# A nanobody against RuvC

The nanobody covers a largely helical surface of RuvC, a crossover junction endodeoxyribonuclease from Paenibacillaceae, along with neighbouring loops and a short strand. Structures and binding effects alike are computed estimates that await experimental testing.

Target sequence: MNVLFCDQSLLKFGYSIYDASALQCTLITAGVLQLDDKSAVMNRLFVIENWLNDIIAKYNIQHVVVEEIQMQRNVRTYRKLCMLFYVLESVCWRKGISFESIHVTTWRTHGIKTMLNLPDGKKMTLYNYFYTQFKHDQSFDHNVSDALGLGLYWSRITYPNADIGWDNNKA

Starting nanobody: QVQLQESGGGLVQAGGSLRLSCAASGSLNSKVVPGWYRQAPGKQREFVAISYGENEDYAGSVKGRFTISRDNAKNTVYLQMNSLEPEDTAVYYCNVVRRFRPYWGQGTQVTVSA

The predicted pose of the binder on its target:
């Protein structure tokens, strides 16, 4: 099934798409939706909503996984993240597409660190790992790496015996 | 499947040097991530070194003294250990992450005498 993974943001929205099954998990694509930081929050949310509808249709997405919201000291920032989370969940709910969220500490700090035997769960360590995997792509940045990592974690947990093939190298 | 075999351990006096080797079976490519870990008696296994291709990272206690390297033609990973101290006494394990799975060697004993 085709699964969309979101490292959602109102500036650099990282995403990845996997074709995941019990036998094989394959990366289809990954990218960053760049938002205009001079645009009003509601305009950026509208752009994200339209983009999500387009991605769902283009790739026949059947499941969406997002990073869970962390508590923020800035109430205004927290509200914006909640609004973004609502947009993602509401599109999935209206389309009958299953939706879940995963805490960063679960998938990165306690998940990916162990699965890849990394020295720590830091974002830069994960970026360095994925850079080695995709070093021929000069556009690779850390916003893509978290979306790739979320997808890797979810695939390994959901399909523990699947071959996770990166020979396609399409990030 | 990757099988790993460490060699080059032994007894060395403090201040000495030792080079560990880790021979890998099967094909290694540029996407393989090698590393070294160690376990002293009564302690948990701890990180020593990792190579992300062009980038490297080291535990603070070994930085500047230890160097990880690899030889792609020989499918071999190395750990050059200089200025050895008695606290470096441990079993040293080679690790390789390939296709998002870690593989471990059996370990090689390093003993640093005062």
């Amino acid at each position: 099934m085709n699964v969309l993974f979101c490292d959602q943001s109102l500036l650099k929205f990282g995403y990845s798409i996997y074709d995941a099954s019990a036998l094989q998990c394959t990366l289809i694509t990954a990218g960053v939706l760049q938002l205009d930081d001079k645009s009003a929050v509601m305009n950026r949310l509208f752009v994200i909503e339209n983009w999500l509808n387009d991605i769902i249709a283009k790739y026949n997405i059947q499941h969406v996984v997002v990073e869970e919201i962390q508590m923020q000291r800035n109430v205004r920032t927290y509200r914006k993240l909640c609004m973004l989370f609502y947009v993602l969940e509401s599109v999935c709910w209206r389309k009958g597409i299953s939706f879940e969220s995963i805490h960063v500490t679960t998938w990165r700090t306690h998940g990916i660190k162990t699965m890849l035997n990394l020295p720590d769960g830091k974002k830069m360590t994960l970026y360095n790992y994925f850079y080695t995997q995709f070093k021929h792509d000069q556009s690779f940045d850390h916003n893509v790496s978290d979306a790739l990592g979320l997808g890797l974690y979810w695939s390994r947990i959901t399909y523990p015996n699947a071959d996770i093939g990166w020979d396609n190298n399409k990030a | 499947q990757v099988q790993l075999q460490e060699s080059g351990g032994g007894l060395v006096q403090a201040g000495g040097s030792l080079r560990l080797s880790c021979a890998a079976s099967g094909s290694l490519n540029s996407k393989v991530v090698p590393g070294w870990y160690r376990q002293a008696p009564g302690k948990q296994r701890e990180f020593v070194a990792i190579s992300y291709g062009e980038n490297e990272d080291y535990a603070g206690s070994v930085k500047g003294r230890f160097t990880i390297s690899r030889d792609n033609a020989k499918n071999t990973v190395y750990l050059q250990m200089n200025s050895l101290e008695p606290e470096d006494t441990a079993v040293y394990y080679c690790n390789v992450v390939r296709r998002f799975r870690p593989y471990w060697g059996q370990g090689t004993q390093v003993t640093v005498s005062a």

Numbering is sequential along each chain, not an antibody scheme. Below, residues numbered up to 104 are the binder's, and those from 112 upward are the target's. Each design is made from and compared with the parent, the best design so far.

## The loops around target Tyr129

Problem: What do Y52R, V97G and F100L do together?

Solution: The design ranks far worse, with no reliable pose. In the parent, Tyr52 in CDR2 and Val97 and Phe100 in CDR3 all touch target Tyr129. Phe100 also reaches Leu116, Gln133, Leu152, Ile164 and Trp166. Removing two rings and a valine side chain probably strips away too much nonpolar contact.

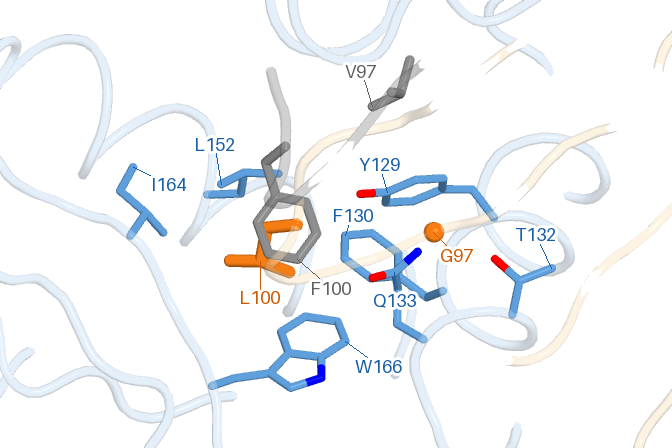
F100L and V97G near target Tyr129, Leu152 and Trp166, with old side chains gray, new ones orange and target residues blue. These views use one predicted model apiece and draw its polar contacts as dashes; a bond that most other predictions lack is treated as absent in the text.

Problem: How does the pair Y52H and F100W fare?

Solution: It is expected to hurt greatly, and the binder cannot be placed confidently. Both positions stay aromatic, but tryptophan may crowd the Phe100 site, while histidine offers Tyr129 a smaller, more polar ring.

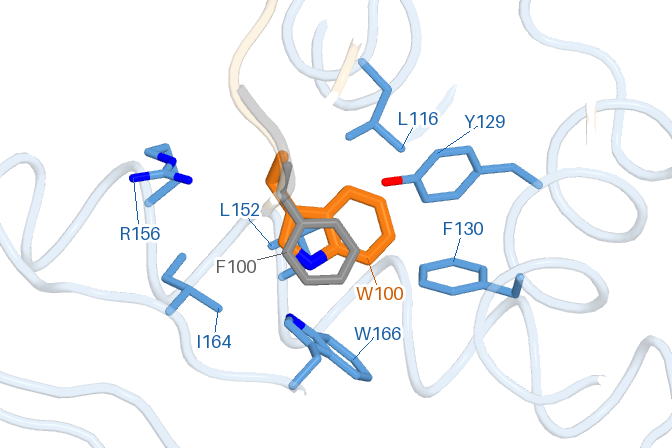
F100W laid onto the parent's pose, among target Leu116, Tyr129 and Trp166.

Problem: What follows from K31Q and V33H in CDR1?

Solution: A much weaker binder is expected, with an uncertain pose. The parent's Lys31 lies against target Gln133, and Val33 against Tyr129. Losing the charge or enlarging the small nonpolar contact could each be responsible.

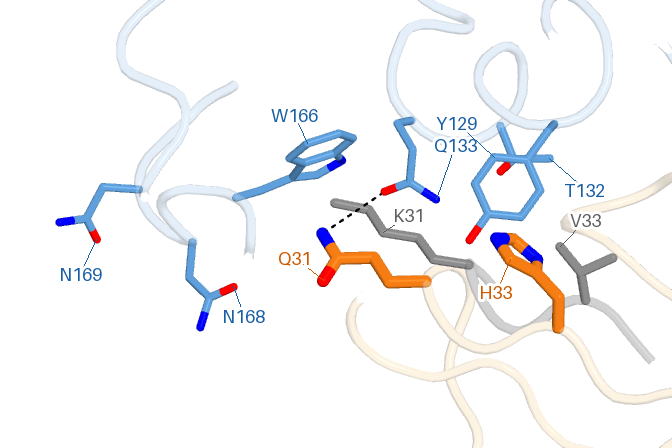
K31Q and V33H near target Tyr129, Gln133 and Trp166.

Problem: What happens with S30A and Y52L?

Solution: This design ranks better and becomes the parent. Ala30 in CDR1, like the serine, only grazes target Thr132 and Lys135. Leu52 keeps the contacts with Asn128 and Tyr129, so a ring appears unnecessary there. Its backbone hydrogen bond to Thr132 disappears, as does Val97's contact with Tyr129, so the contacts do not explain the gain.

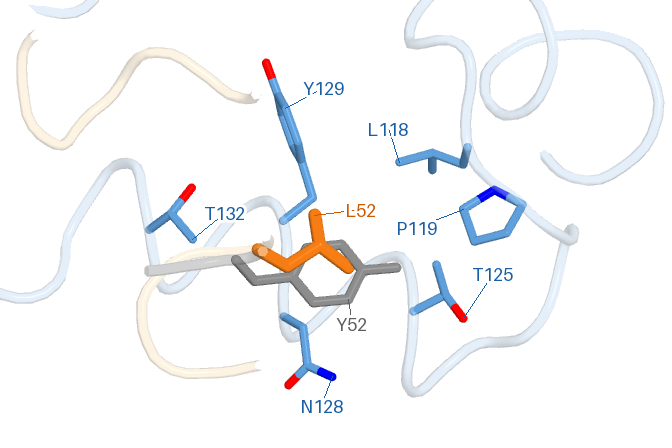
Y52L beside target Asn128, Tyr129 and Thr132.

## CDR3 and the target's Leu116 patch

Problem: What is the effect of G53A, N95F and F100G?

Solution: They are expected to hurt badly, and no dependable pose emerges. Gly53 in CDR2 was barely in contact with target Thr132. Phenylalanine cannot reproduce Asn95's side-chain hydrogen bond to Asn117, and glycine removes the whole Phe100 ring. Either loss could matter.

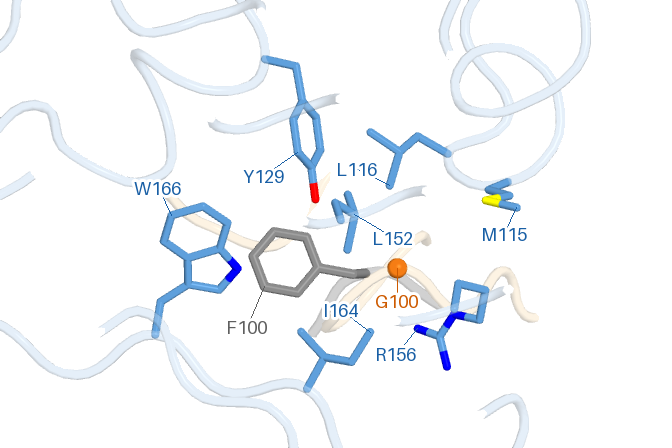
F100G laid onto the parent's pose, near target Leu116, Leu152 and Ile164.

Problem: How do V97I and F100Y compare with the parent?

Solution: The design ranks worse. Ile97 reaches target Tyr129 as well as Leu116, and Pro102 gains contact with Asn117. However, Tyr100 loses the Ile164 contact and the backbone hydrogen bond to Arg156, while Asn95 loses its bond to Asn117. The added hydroxyl may suit this mostly nonpolar site poorly.

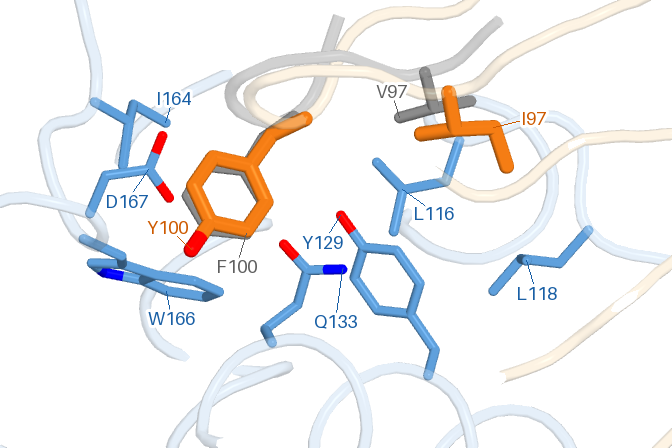
F100Y and V97I near target Leu116, Tyr129 and Ile164.

Problem: What if V97I is paired with N29T?

Solution: A much stronger binder is expected, and both substitutions are carried forward. Ile97 again spans target Leu116 and Tyr129, and Thr29 in CDR1 finds Ala171, where asparagine had no steady partner. Lys31 gains a salt bridge to Asp137, Asp57 gains one to Lys122, and Leu52 reaches Thr125. Asn95's bond to Asn117 and Phe100's contact with Gln133 are lost. The contrast with the previous design casts suspicion on F100Y, though neither pair isolates a substitution.

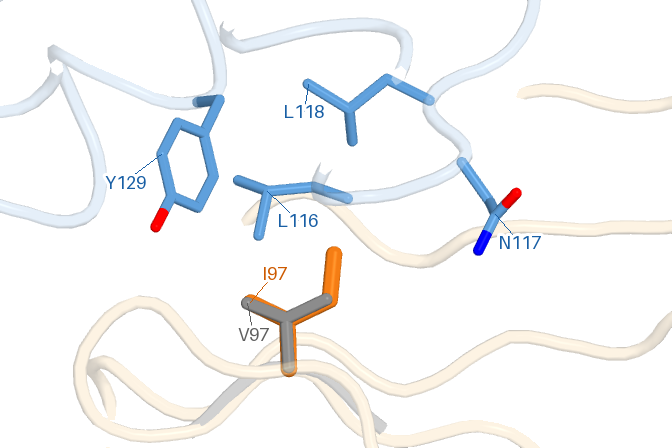
V97I beside target Leu116 and Tyr129.

## CDR2 and the edge near target Arg156

Problem: What do L52R and E54L do in CDR2?

Solution: The result ranks far worse and lacks a trustworthy pose. Arginine puts a charge where Leu52 rested on target Thr125, Asn128 and Tyr129. Leucine cannot keep Glu54's salt bridge to Lys135. Both swaps plausibly mismatch their surroundings.

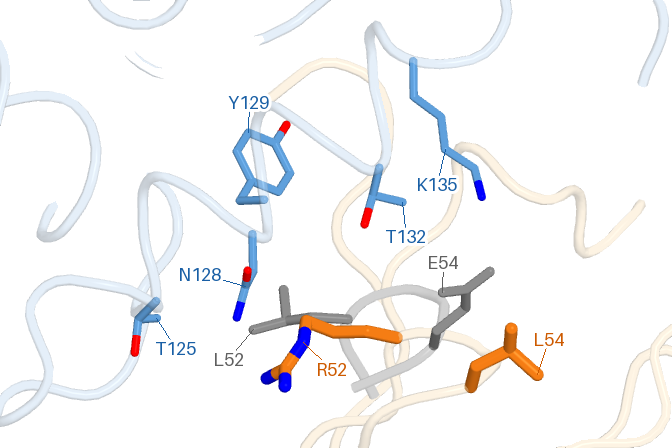
L52R and E54L laid onto the parent's pose, near target Tyr129 and Lys135.

Problem: How does L52G fare with R101K?

Solution: The pair is expected to hurt severely, leaving the pose unresolved. Glycine removes the Leu52 side chain. The parent's Arg101 in CDR3 lies against target Arg156 despite their like charges, and hydrogen bonds to the backbone of Pro160 and Ala162. Lysine keeps the charge but may not reproduce those bonds.

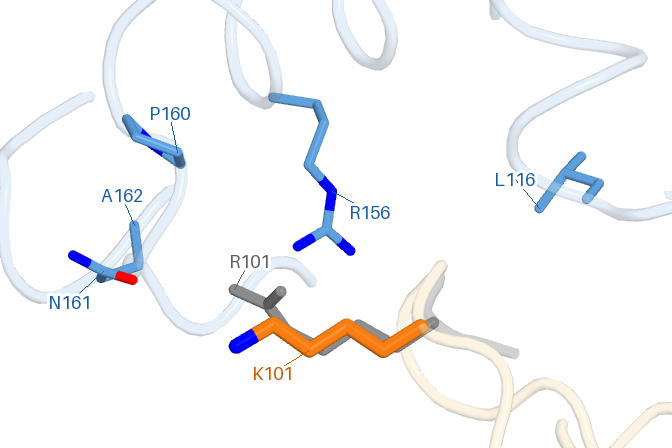
R101K near target Arg156, Pro160 and Ala162.

Problem: What comes of S27N, L52V and R101E?

Solution: This design also ranks far worse, with no settled pose. Ser27 in CDR1 hardly touched target Ala171, and valine has less reach than Leu52. Glutamate might seem a good partner for Arg156, but it cannot donate arginine's hydrogen bonds to backbone carbonyls.

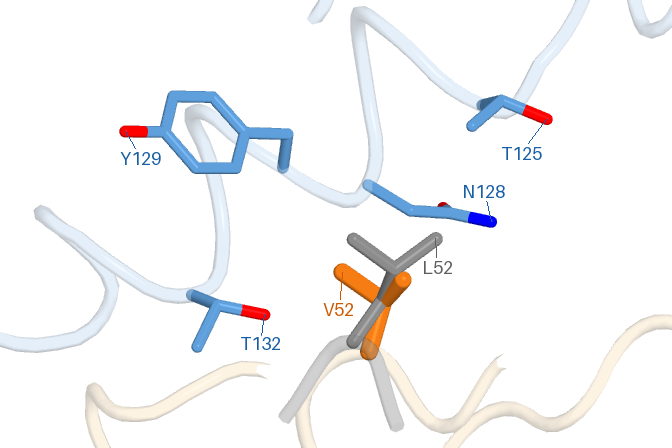
L52V beside target Thr125, Asn128 and Tyr129.

Problem: What changes with V32D, D57E and R98K?

Solution: They are expected to help, and this design becomes the parent. Positions 32 in CDR1 and 98 in CDR3 have no steady target contact before or after. In CDR2, the longer Glu57 trades aspartate's salt bridge for close contact with target Lys122 and Thr125, plus a hydrogen bond to Thr125. Lys31 loses a bond to Gln133's backbone. Glu57's reach is a plausible but unisolated cause of the gain.

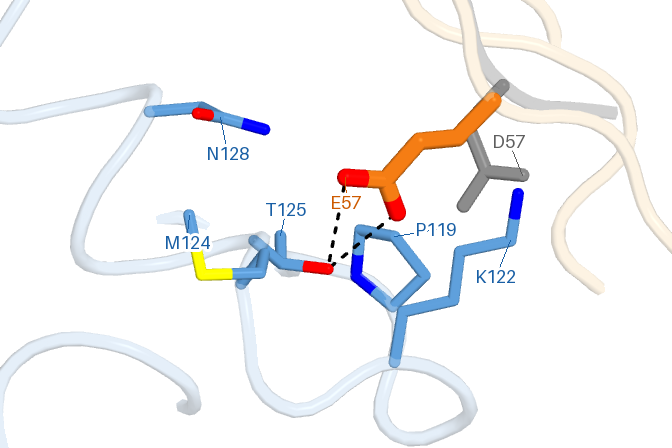
D57E near target Lys122 and Thr125.

Problem: What do R99P and R101N do in CDR3?

Solution: A far weaker binder is expected, and its placement is uncertain. Proline cannot form Arg99's salt bridge to target Asp163 and may distort the loop. Asparagine is probably too short to match Arg101's bond to the Pro160 backbone.

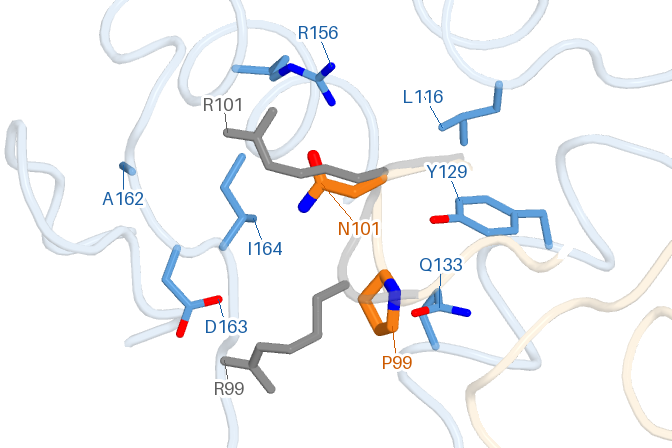
R101N and R99P laid onto the parent's pose, near target Arg156 and Asp163.

Problem: How do R101Y and P102M fare?

Solution: The design ranks far worse. Tyr101 gives up target Arg156 and Pro160 and only brushes Asn117. Met102 lies against Asn117, whereas proline skimmed Met115 and Leu116. Ile97 also gains Asn117, and Arg99 gains Ile164 and Trp166. However, framework Tyr37 loses its hold on Asn117, and Lys31 its salt bridge. The new contacts apparently do not compensate.

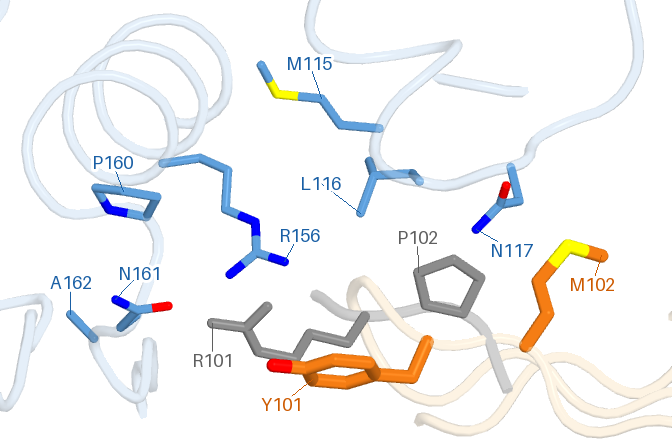
R101Y and P102M near target Asn117, Arg156 and Pro160.

## The helix face from target Thr125 to Gln133

Problem: What is the effect of L52W with I97V?

Solution: They are expected to hurt greatly. The pose shifts: Trp52 keeps target Asn128 but exchanges Thr125 and Tyr129 for Lys123 and Met124, while Val97 still touches Leu116 and Tyr129. Val33 gains Met124 and Phe47 gains Lys122, but Lys31's salt bridge and Gly53's backbone bond to Thr132 disappear. Earlier parents accommodate Val97, so tryptophan's bulk is the likelier cause.

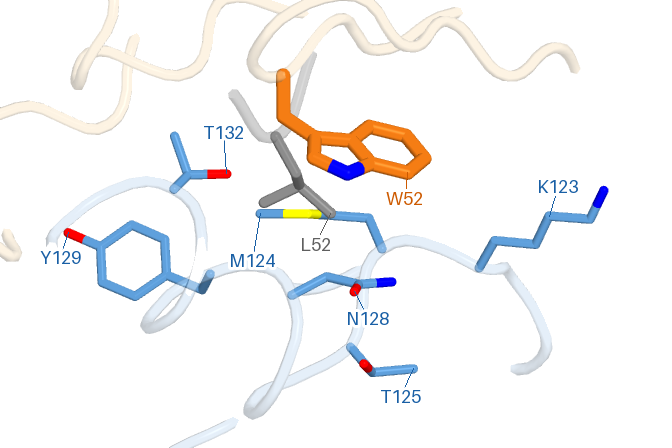
L52W near target Lys123, Met124 and Asn128.

Problem: What happens with K31H, E54Y and N55Y?

Solution: The design ranks far worse, without a credible pose. The parent's Lys31 pairs with target Asp137 and touches Trp166, and the shorter, mostly neutral histidine is unlikely to keep that salt bridge. Two tyrosines may also crowd CDR2, where Asn55 meets Asn128 and Glu54 grazes Lys135.

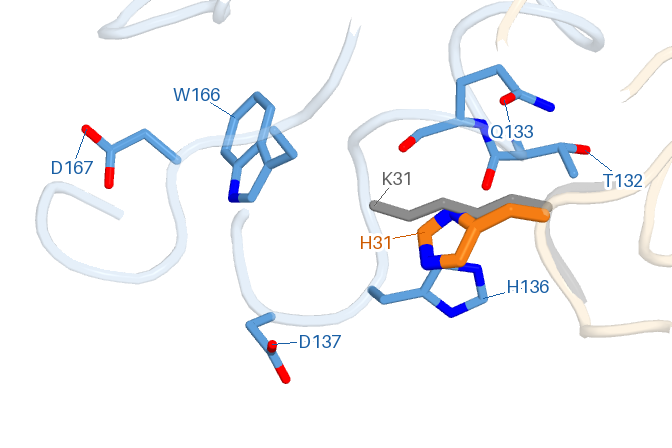
K31H near target Gln133, Asp137 and Trp166.

## The interface as a whole

The best design carries N29T, S30A, V32D, Y52L, D57E, V97I and R98K. It ranks far better than the start, and its predicted interface is confident.

Final nanobody: QVQLQESGGGLVQAGGSLRLSCAASGSLTAKDVPGWYRQAPGKQREFVAISLGENEEYAGSVKGRFTISRDNAKNTVYLQMNSLEPEDTAVYYCNVIKRFRPYWGQGTQVTVSA

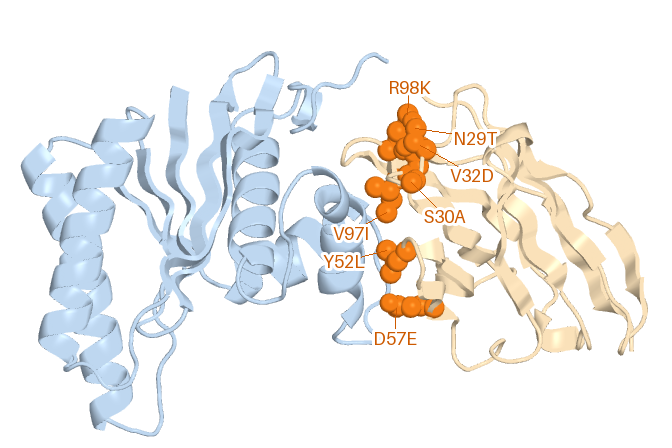
The final complex, with the target pale blue, the binder pale orange and side chains that differ from the start as orange spheres.

The predictions favor a nonpolar centre: Phe100 among target Ile112, Leu116, Tyr129, Leu152 and Ile164, with Ile97, Val33 and Leu52 also covering Tyr129. Framework Tyr37 and Trp104 meet Asn117, while Phe47 and CDR2's Ile50 cover Pro119.

Around this centre, they favor long polar side chains: Lys31 for Asp137, Glu57 for Thr125 and Lys122, Arg99 for Asp163, and Arg101 for the Pro160 backbone.

They disfavor designs that replace Phe100, Lys31 or Arg101, even with similar residues, or that make position 52 charged, very small or as bulky as tryptophan. Because every design combines substitutions, these preferences at individual positions remain inferences.